# Editing a minibinder against a DUF1893 protein

The target was a DUF1893 domain-containing protein from an Oscillospiraceae bacterium: MIDRAVELLSKGECTVVAITTSNEVITGNGTSVRPLFEIVEKNQEALSGGAVADRVIGKAAACLLCRSKVSSVFAYLMSEPALKLLDKYKISVSYEKLVKAIMNRNGTDLCPMEKTVADVEDINECFEKIKEFIKSTPPPERI

The starting design was an 81-residue minibinder: QDELTAAEWHDYIDLRYEMMGVIRRDRERGRGRGSRRERFERYLARFRELLRGEGMSPDRQERFARRFAEYLEEMLAALDQ

Modelled complex:
Amino acid sequence: MIDRAVELLSKGECTVVAITTSNEVITGNGTSVRPLFEIVEKNQEALSGGAVADRVIGKAAACLLCRSKVSSVFAYLMSEPALKLLDKYKISVSYEKLVKAIMNRNGTDLCPMEKTVADVEDINECFEKIKEFIKSTPPPERI
Amino acid sequence: QDELTAAEWHDYIDLRYEMMGVIRRDRERGRGRGSRRERFERYLARFRELLRGEGMSPDRQERFARRFAEYLEEMLAALDQ
Repeated sequence: MIDRAVELLSKGECTVVAITTSNEVITGNGTSVRPLFEIVEKNQEALSGGAVADRVIGKAAACLLCRSKVSSVFAYLMSEPALKLLDKYKISVSYEKLVKAIMNRNGTDLCPMEKTVADVEDINECFEKIKEFIKSTPPPERI
Repeated sequence: QDELTAAEWHDYIDLRYEMMGVIRRDRERGRGRGSRRERFERYLARFRELLRGEGMSPDRQERFARRFAEYLEEMLAALDQ
């Protein structure tokens, strides 16, 4: 299940791939955590036990994945806070590269989404903060 | 050292992923023709153009290009099988 999600991700056509226990393939394309948020919001029950492959998984993405009760995840880039949270929820994790944090472009601070959830311990509160961030931040005009 | 910072890894992954899309779209449209060596040189050159557009220092551009070259070599070999 996860190996197929990783293969589909590698095709360069979508930024996130989810596969359900019923073998349904759900894809998203976009920036930040937004495509993953849309997938988990629309498919809450269907994702339980599933697999997700994403380009980058920070703490915000990890909260969404834990809340959806997925069984396995992969990222090209994963942050240590994300790994810690996924391990706490006993999700199987693989990645190409682990980093201390998901940083802004200049490397001077956390990226804005990660900063929003950095100090949040409750995953349901985290979900609501991510939802509010997305509502207050319009999507980029291009991918 | 050639080690990337956390911010550089994020930038590199995003730019590499963009190139994966370029390469796949070229194959679908019949524009990814030529020997593996010719395709490698062409896509590495396009990646270097992408890096220049990002306003990176010459040193960072070279470190990213070296990492991409290794990835590109493996990717093209896998696509040809």

All structures and binding effects here were computed rather than measured, and may be mistaken.

The binder's first helix lay across a site of mixed chemistry. Its A6, W9, H10 and I13 covered a hydrophobic patch of target V56, Y76, L77 and V99. Binder D14 and R16 formed salt bridges with target R55 and E96, respectively. Farther along, binder Y17, M20, R24 and E28 faced the target stretch from S10 to T15.

## 1. Positions 6, 7 and 28

The first mutant changed A to E at position 6, A to T at 7 and E to R at 28, and was predicted to impair binding. E6 hydrogen-bonded to the target's K100 backbone, T7 met target G107, and R28 turned a like-charge pairing with target E13 into a salt bridge. However, binder W9 lost target V99, which may have outweighed those additions.

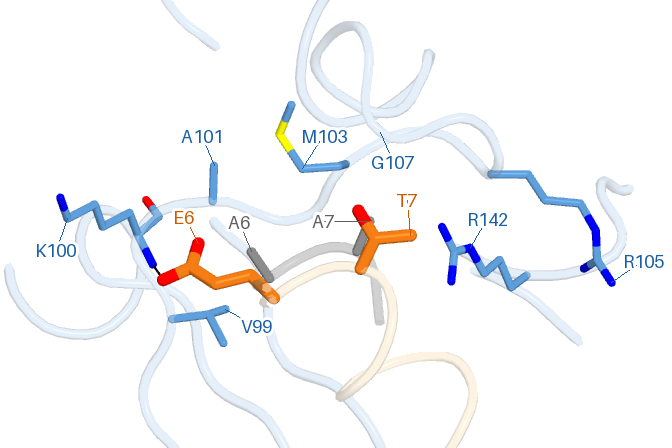
A to E at 6 and A to T at 7 near target V99, K100 and G107, with old side chains gray, new ones orange and target residues blue. Here and below, any dashes link polar atoms that lie close in one sampled model; the discussion ignores those that don't recur across predictions.

## 2. Positions 17 and 21

Y to K at position 17, with G to L at 21, gave a predicted loss. The tyrosine had rested against target G12, C14, T15 and R55. Lysine kept only G12 and T15, shifting its backbone hydrogen bond from C14 to G12. L21 reached target G12 and E13, but binder W9 and M20 each lost a contact. Removing the broad ring was a plausible cause.

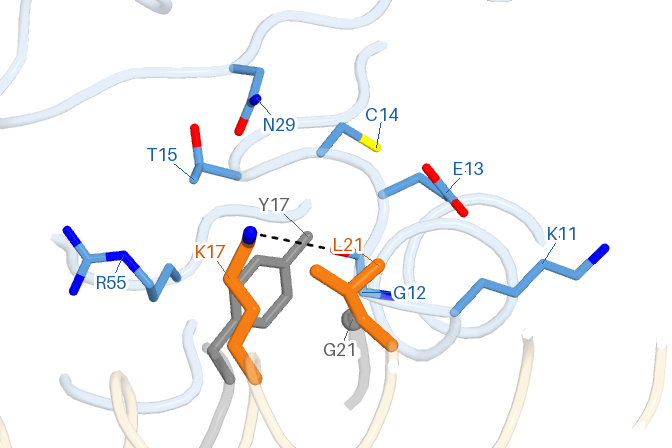
Y to K at 17 and G to L at 21, beside target G12, C14 and R55.

## 3. Positions 16 and 24

Changing R to E at position 16 and R to K at 24 was predicted to diminish binding sharply. The binder could no longer be placed reliably. An acid at 16 would probably repel target E96, its former partner, though the edit at 24 may also have contributed.

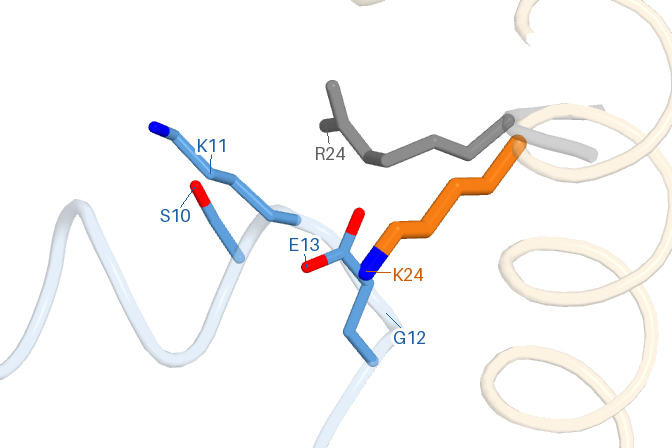
R to K at 24, laid onto the earlier pose near target K11 and E13.

## 4. Positions 6 and 16

A to I at position 6 and R to K at 16 brought a large predicted loss, leaving no dependable model of the complex. Keeping the positive charge was not enough here. Lysine may have paired less well with target E96, or isoleucine may have crowded target V99.

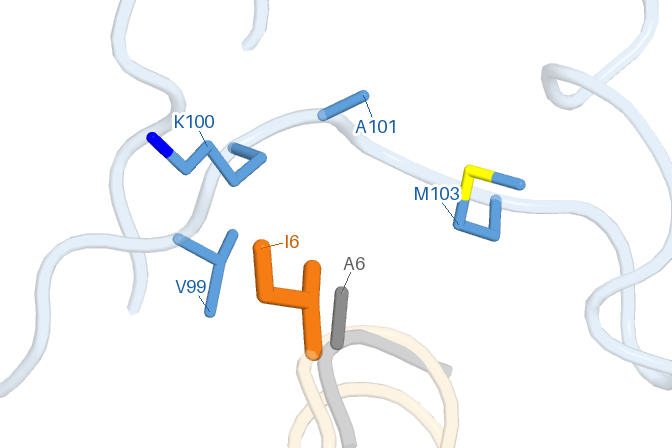
A to I at 6, overlaid on the earlier pose beside target V99 and K100.

## 5. Positions 3 and 16

This mutant combined E to I at position 3 with R to Y at 16 and was predicted to impair binding severely. Its position on the target was uncertain. E3 had only grazed target K97, so the likelier cause was tyrosine's inability to form a salt bridge with target E96.

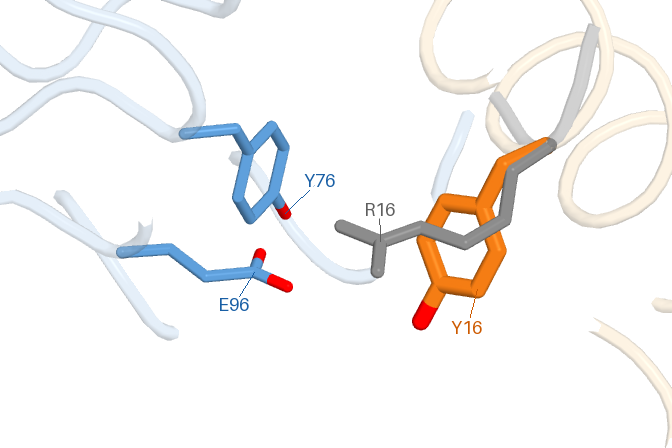
R to Y at 16, placed on the earlier pose near target Y76 and E96.

## 6. Position 17

Y to M at position 17 left predicted binding about the same. Methionine gave up target G12, C14 and T15 but kept R55 and reached Y76, while binder I13 also met R55. A flexible hydrophobic chain apparently could stand in for the ring. The edit was not kept.

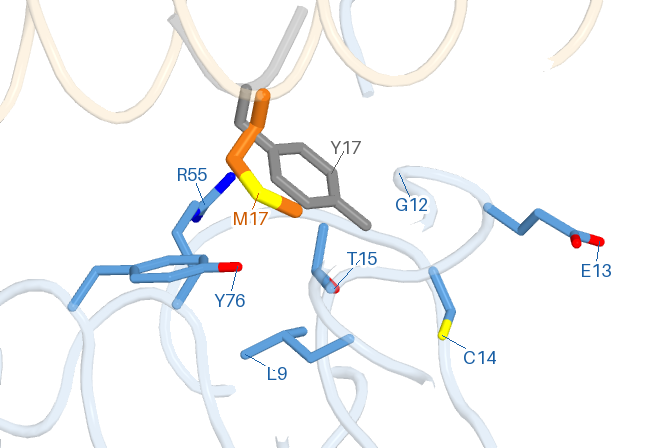
Y to M at 17, among target C14, R55 and Y76.

## 7. Positions 17 and 28

With Y to W at position 17 and E to D at 28, predicted binding hardly moved. Tryptophan reproduced tyrosine's contacts, including the hydrogen bond to the target's C14 backbone, and D28 still held a negative charge near target E13. Neither edit was carried forward.

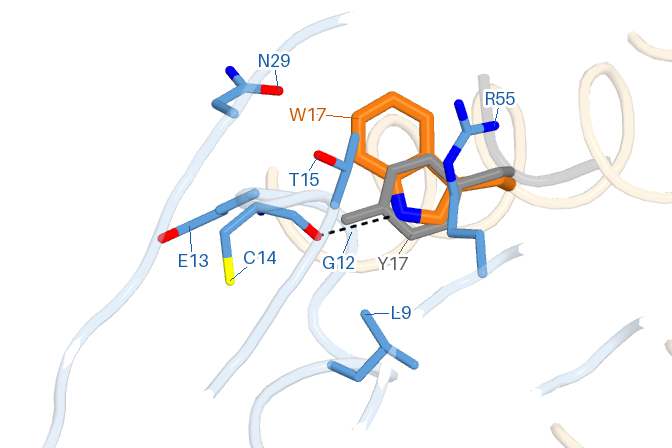
Y to W at 17, beside target G12, C14, T15 and R55.

## 8. Position 9

A single edit, W to R at position 9, was predicted to diminish binding greatly, and no trustworthy arrangement emerged. Tryptophan had lain against target L77, K97 and V99. A charged arginine was probably a poor cover for that largely greasy surface.

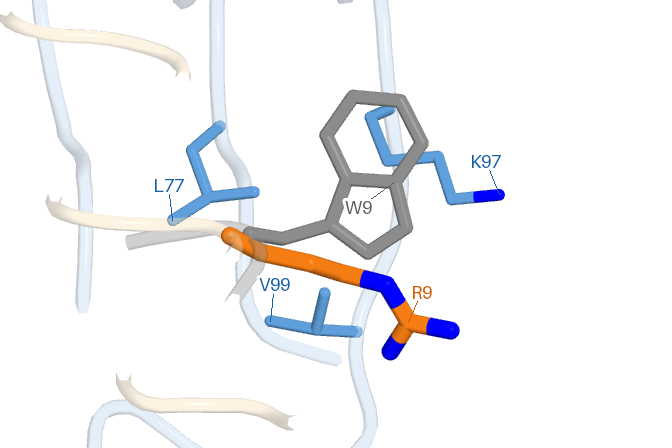
W to R at 9, with target L77, K97 and V99.

## 9. Positions 17 and 75

Y to F at position 17 and M to R at 75 produced a predicted gain, making this the best design so far. Phenylalanine, lacking the hydroxyl, lost the backbone hydrogen bond but kept tyrosine's neighbors and added target L9 and Y76. On the third helix, R75 hydrogen-bonded to the target's S10 backbone, where methionine had made no lasting contact. Either edit, or both, could have helped.

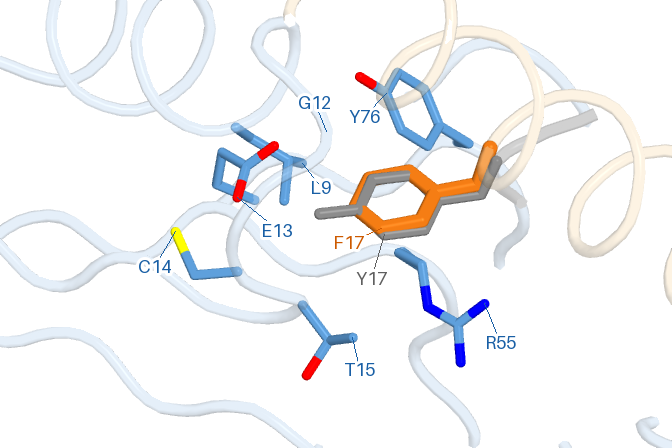
Y to F at 17, among target L9, C14, R55 and Y76.

## 10. Positions 13 and 54

Swapping I to E at position 13 and E to D at 54 was predicted to impair binding. The new glutamate formed a salt bridge with target R55 but also sat near the target's acidic E96, and binder F17 lost target Y76. Position 54 stayed marginal, so repulsion and disturbed packing around 13 seemed the better explanation.

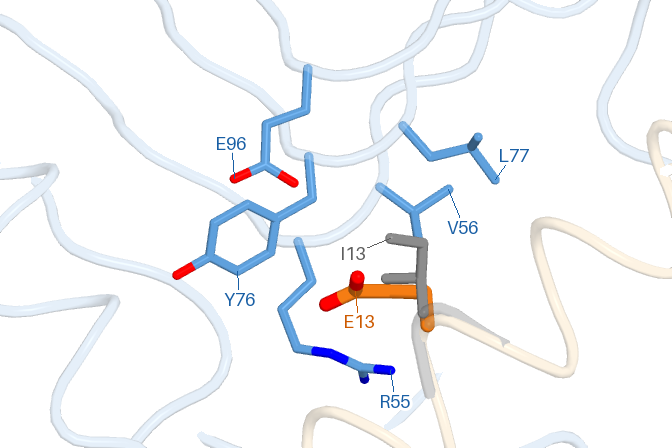
I to E at 13, near target R55, Y76 and E96.

## 11. Position 19

M to A at position 19 led to a predicted loss. Neither residue consistently touched the target, yet binder F17 and M20 both lost target Y76, and M20 also lost target S10. The methionine may have supported the helix from behind, holding its neighbors in place.

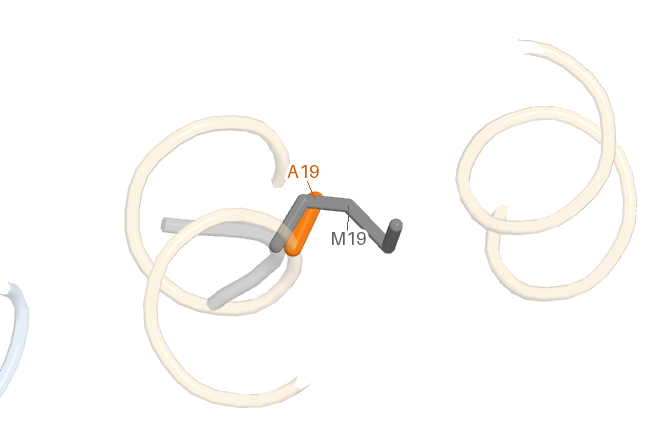
M to A at 19, with no target residue close enough to draw.

## 12. Position 24

On its own, R to H at position 24 was predicted to boost binding, and it joined the best design so far. Histidine stayed against target K11 and E13, replacing a salt bridge to E13 with a hydrogen bond and dropping a bond to the K11 backbone. Binder R75 switched from the backbone of target S10 to its side chain. The compact ring may have fitted better, though the contacts did not clearly explain the gain.

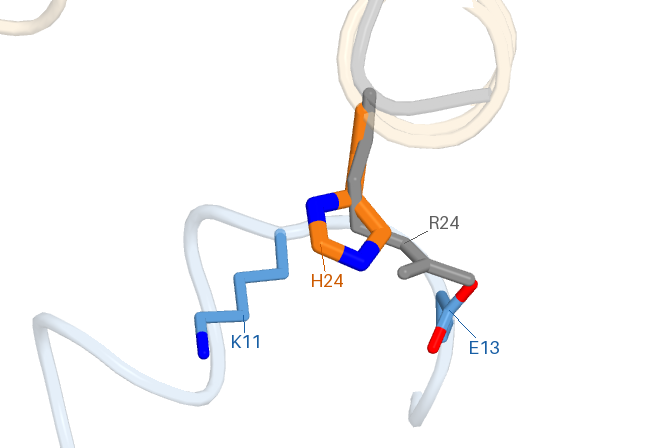
R to H at 24, beside target K11 and E13.

## 13. Positions 10 and 70

H to Q at position 10 and E to P at 70 made no appreciable difference to predicted binding, and the mutant was set aside. Glutamine kept target L77, traded V56 for I102 and M103, and hydrogen-bonded to the M103 backbone. Binder D14 and E54 also reached target R142. Proline, away from the interface, may have offset any benefit by straining the third helix.

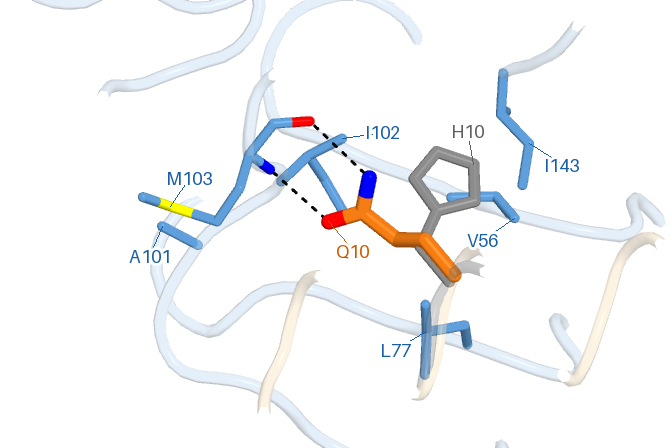
H to Q at 10, near target V56, L77, I102 and M103.

## 14. Positions 7, 13 and 17

Together, A to K at position 7, I to P at 13 and F to Y at 17 caused a steep predicted loss. The complex could not be modelled with confidence. Tyrosine had been tolerated in the starting design, so suspicion fell mainly on proline, which could have distorted the main helix where I13 met target Y76.

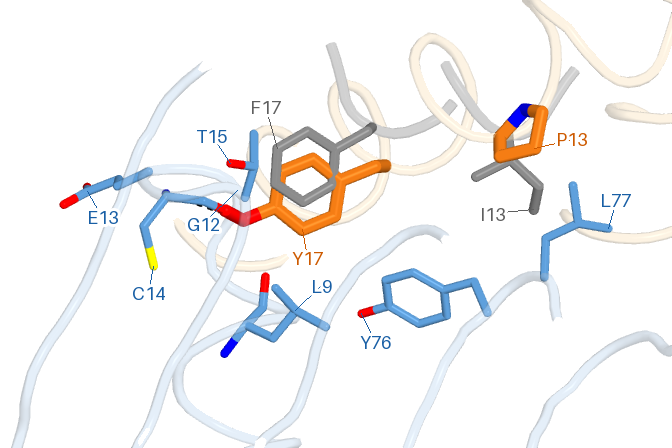
F to Y at 17 and I to P at 13, near target C14, Y76 and L77.

## 15. Positions 10, 20 and 62

The combination of H to Q at position 10, M to Q at 20 and E to R at 62 was predicted to improve binding, and all three were kept. Q10 again reached target I102 and the M103 backbone. Q20 replaced methionine's packing with hydrogen bonds to target Y76 and the S10 backbone, while R62 had no stable partner on the target. The new bonds were a plausible source of the gain, but no edit was tested alone.

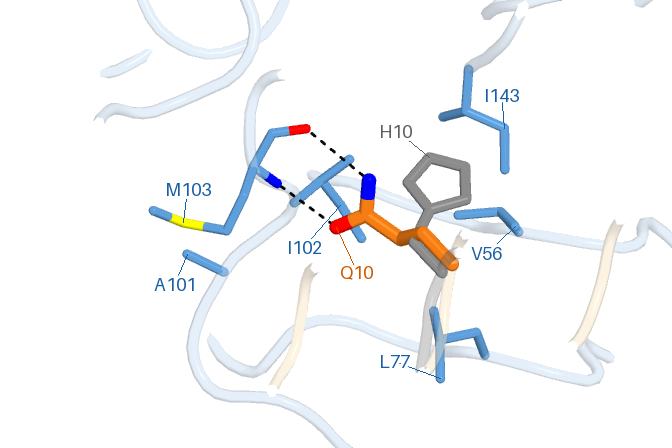
H to Q at 10, with target L77, I102 and M103.

## 16. Positions 16 and 75

Changing R to N at position 16 and R to Q at 75 was predicted to diminish binding. The shorter, neutral side chains lost the salt bridge to target E96 and the hydrogen bond to target S10, respectively. Binder Q20 also let go of the S10 backbone. Any of these losses could have mattered.

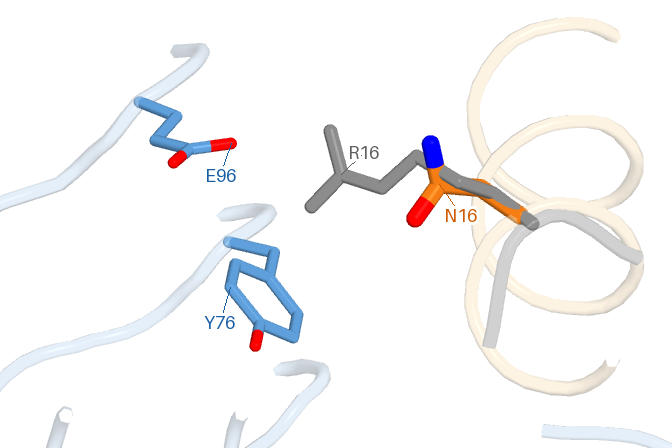
R to N at 16, near target Y76 and E96.

## The resulting design

Mutant 15 was the best overall, with a large predicted gain over the start: QDELTAAEWQDYIDLRFEMQGVIHRDRERGRGRGSRRERFERYLARFRELLRGEGMSPDRQRRFARRFAEYLEERLAALDQ

It carried H to Q at position 10, Y to F at 17, M to Q at 20, R to H at 24, E to R at 62 and M to R at 75. Its confidently modelled interface also included salt bridges from binder E3 to target K97, and from binder D11 and E54 to target R142.

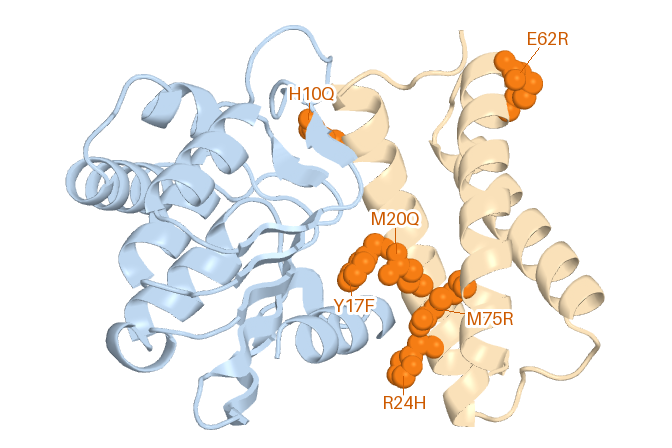
The final complex, with the target pale blue, the binder pale orange and the changed side chains as orange spheres.

## What this target wants

The predictions favored a helix with a hydrophobic stripe: W9 against target L77 and V99, I13 against target Y76, and a large nonpolar or aromatic residue at 17, phenylalanine in the best design. Alongside it, binder D14 and R16 paired with target R55 and E96. Every mutant that replaced R16 fared worse, although each carried another edit.

Around that core, the predictions favored histidine at 24 and, in combination with other edits, hydrogen-bonding side chains: glutamine at 10 and 20, and arginine at 75. They argued against arginine at 9 and against trimming M19, and, less directly, against charge at 13 or 17 and proline within the binding helix.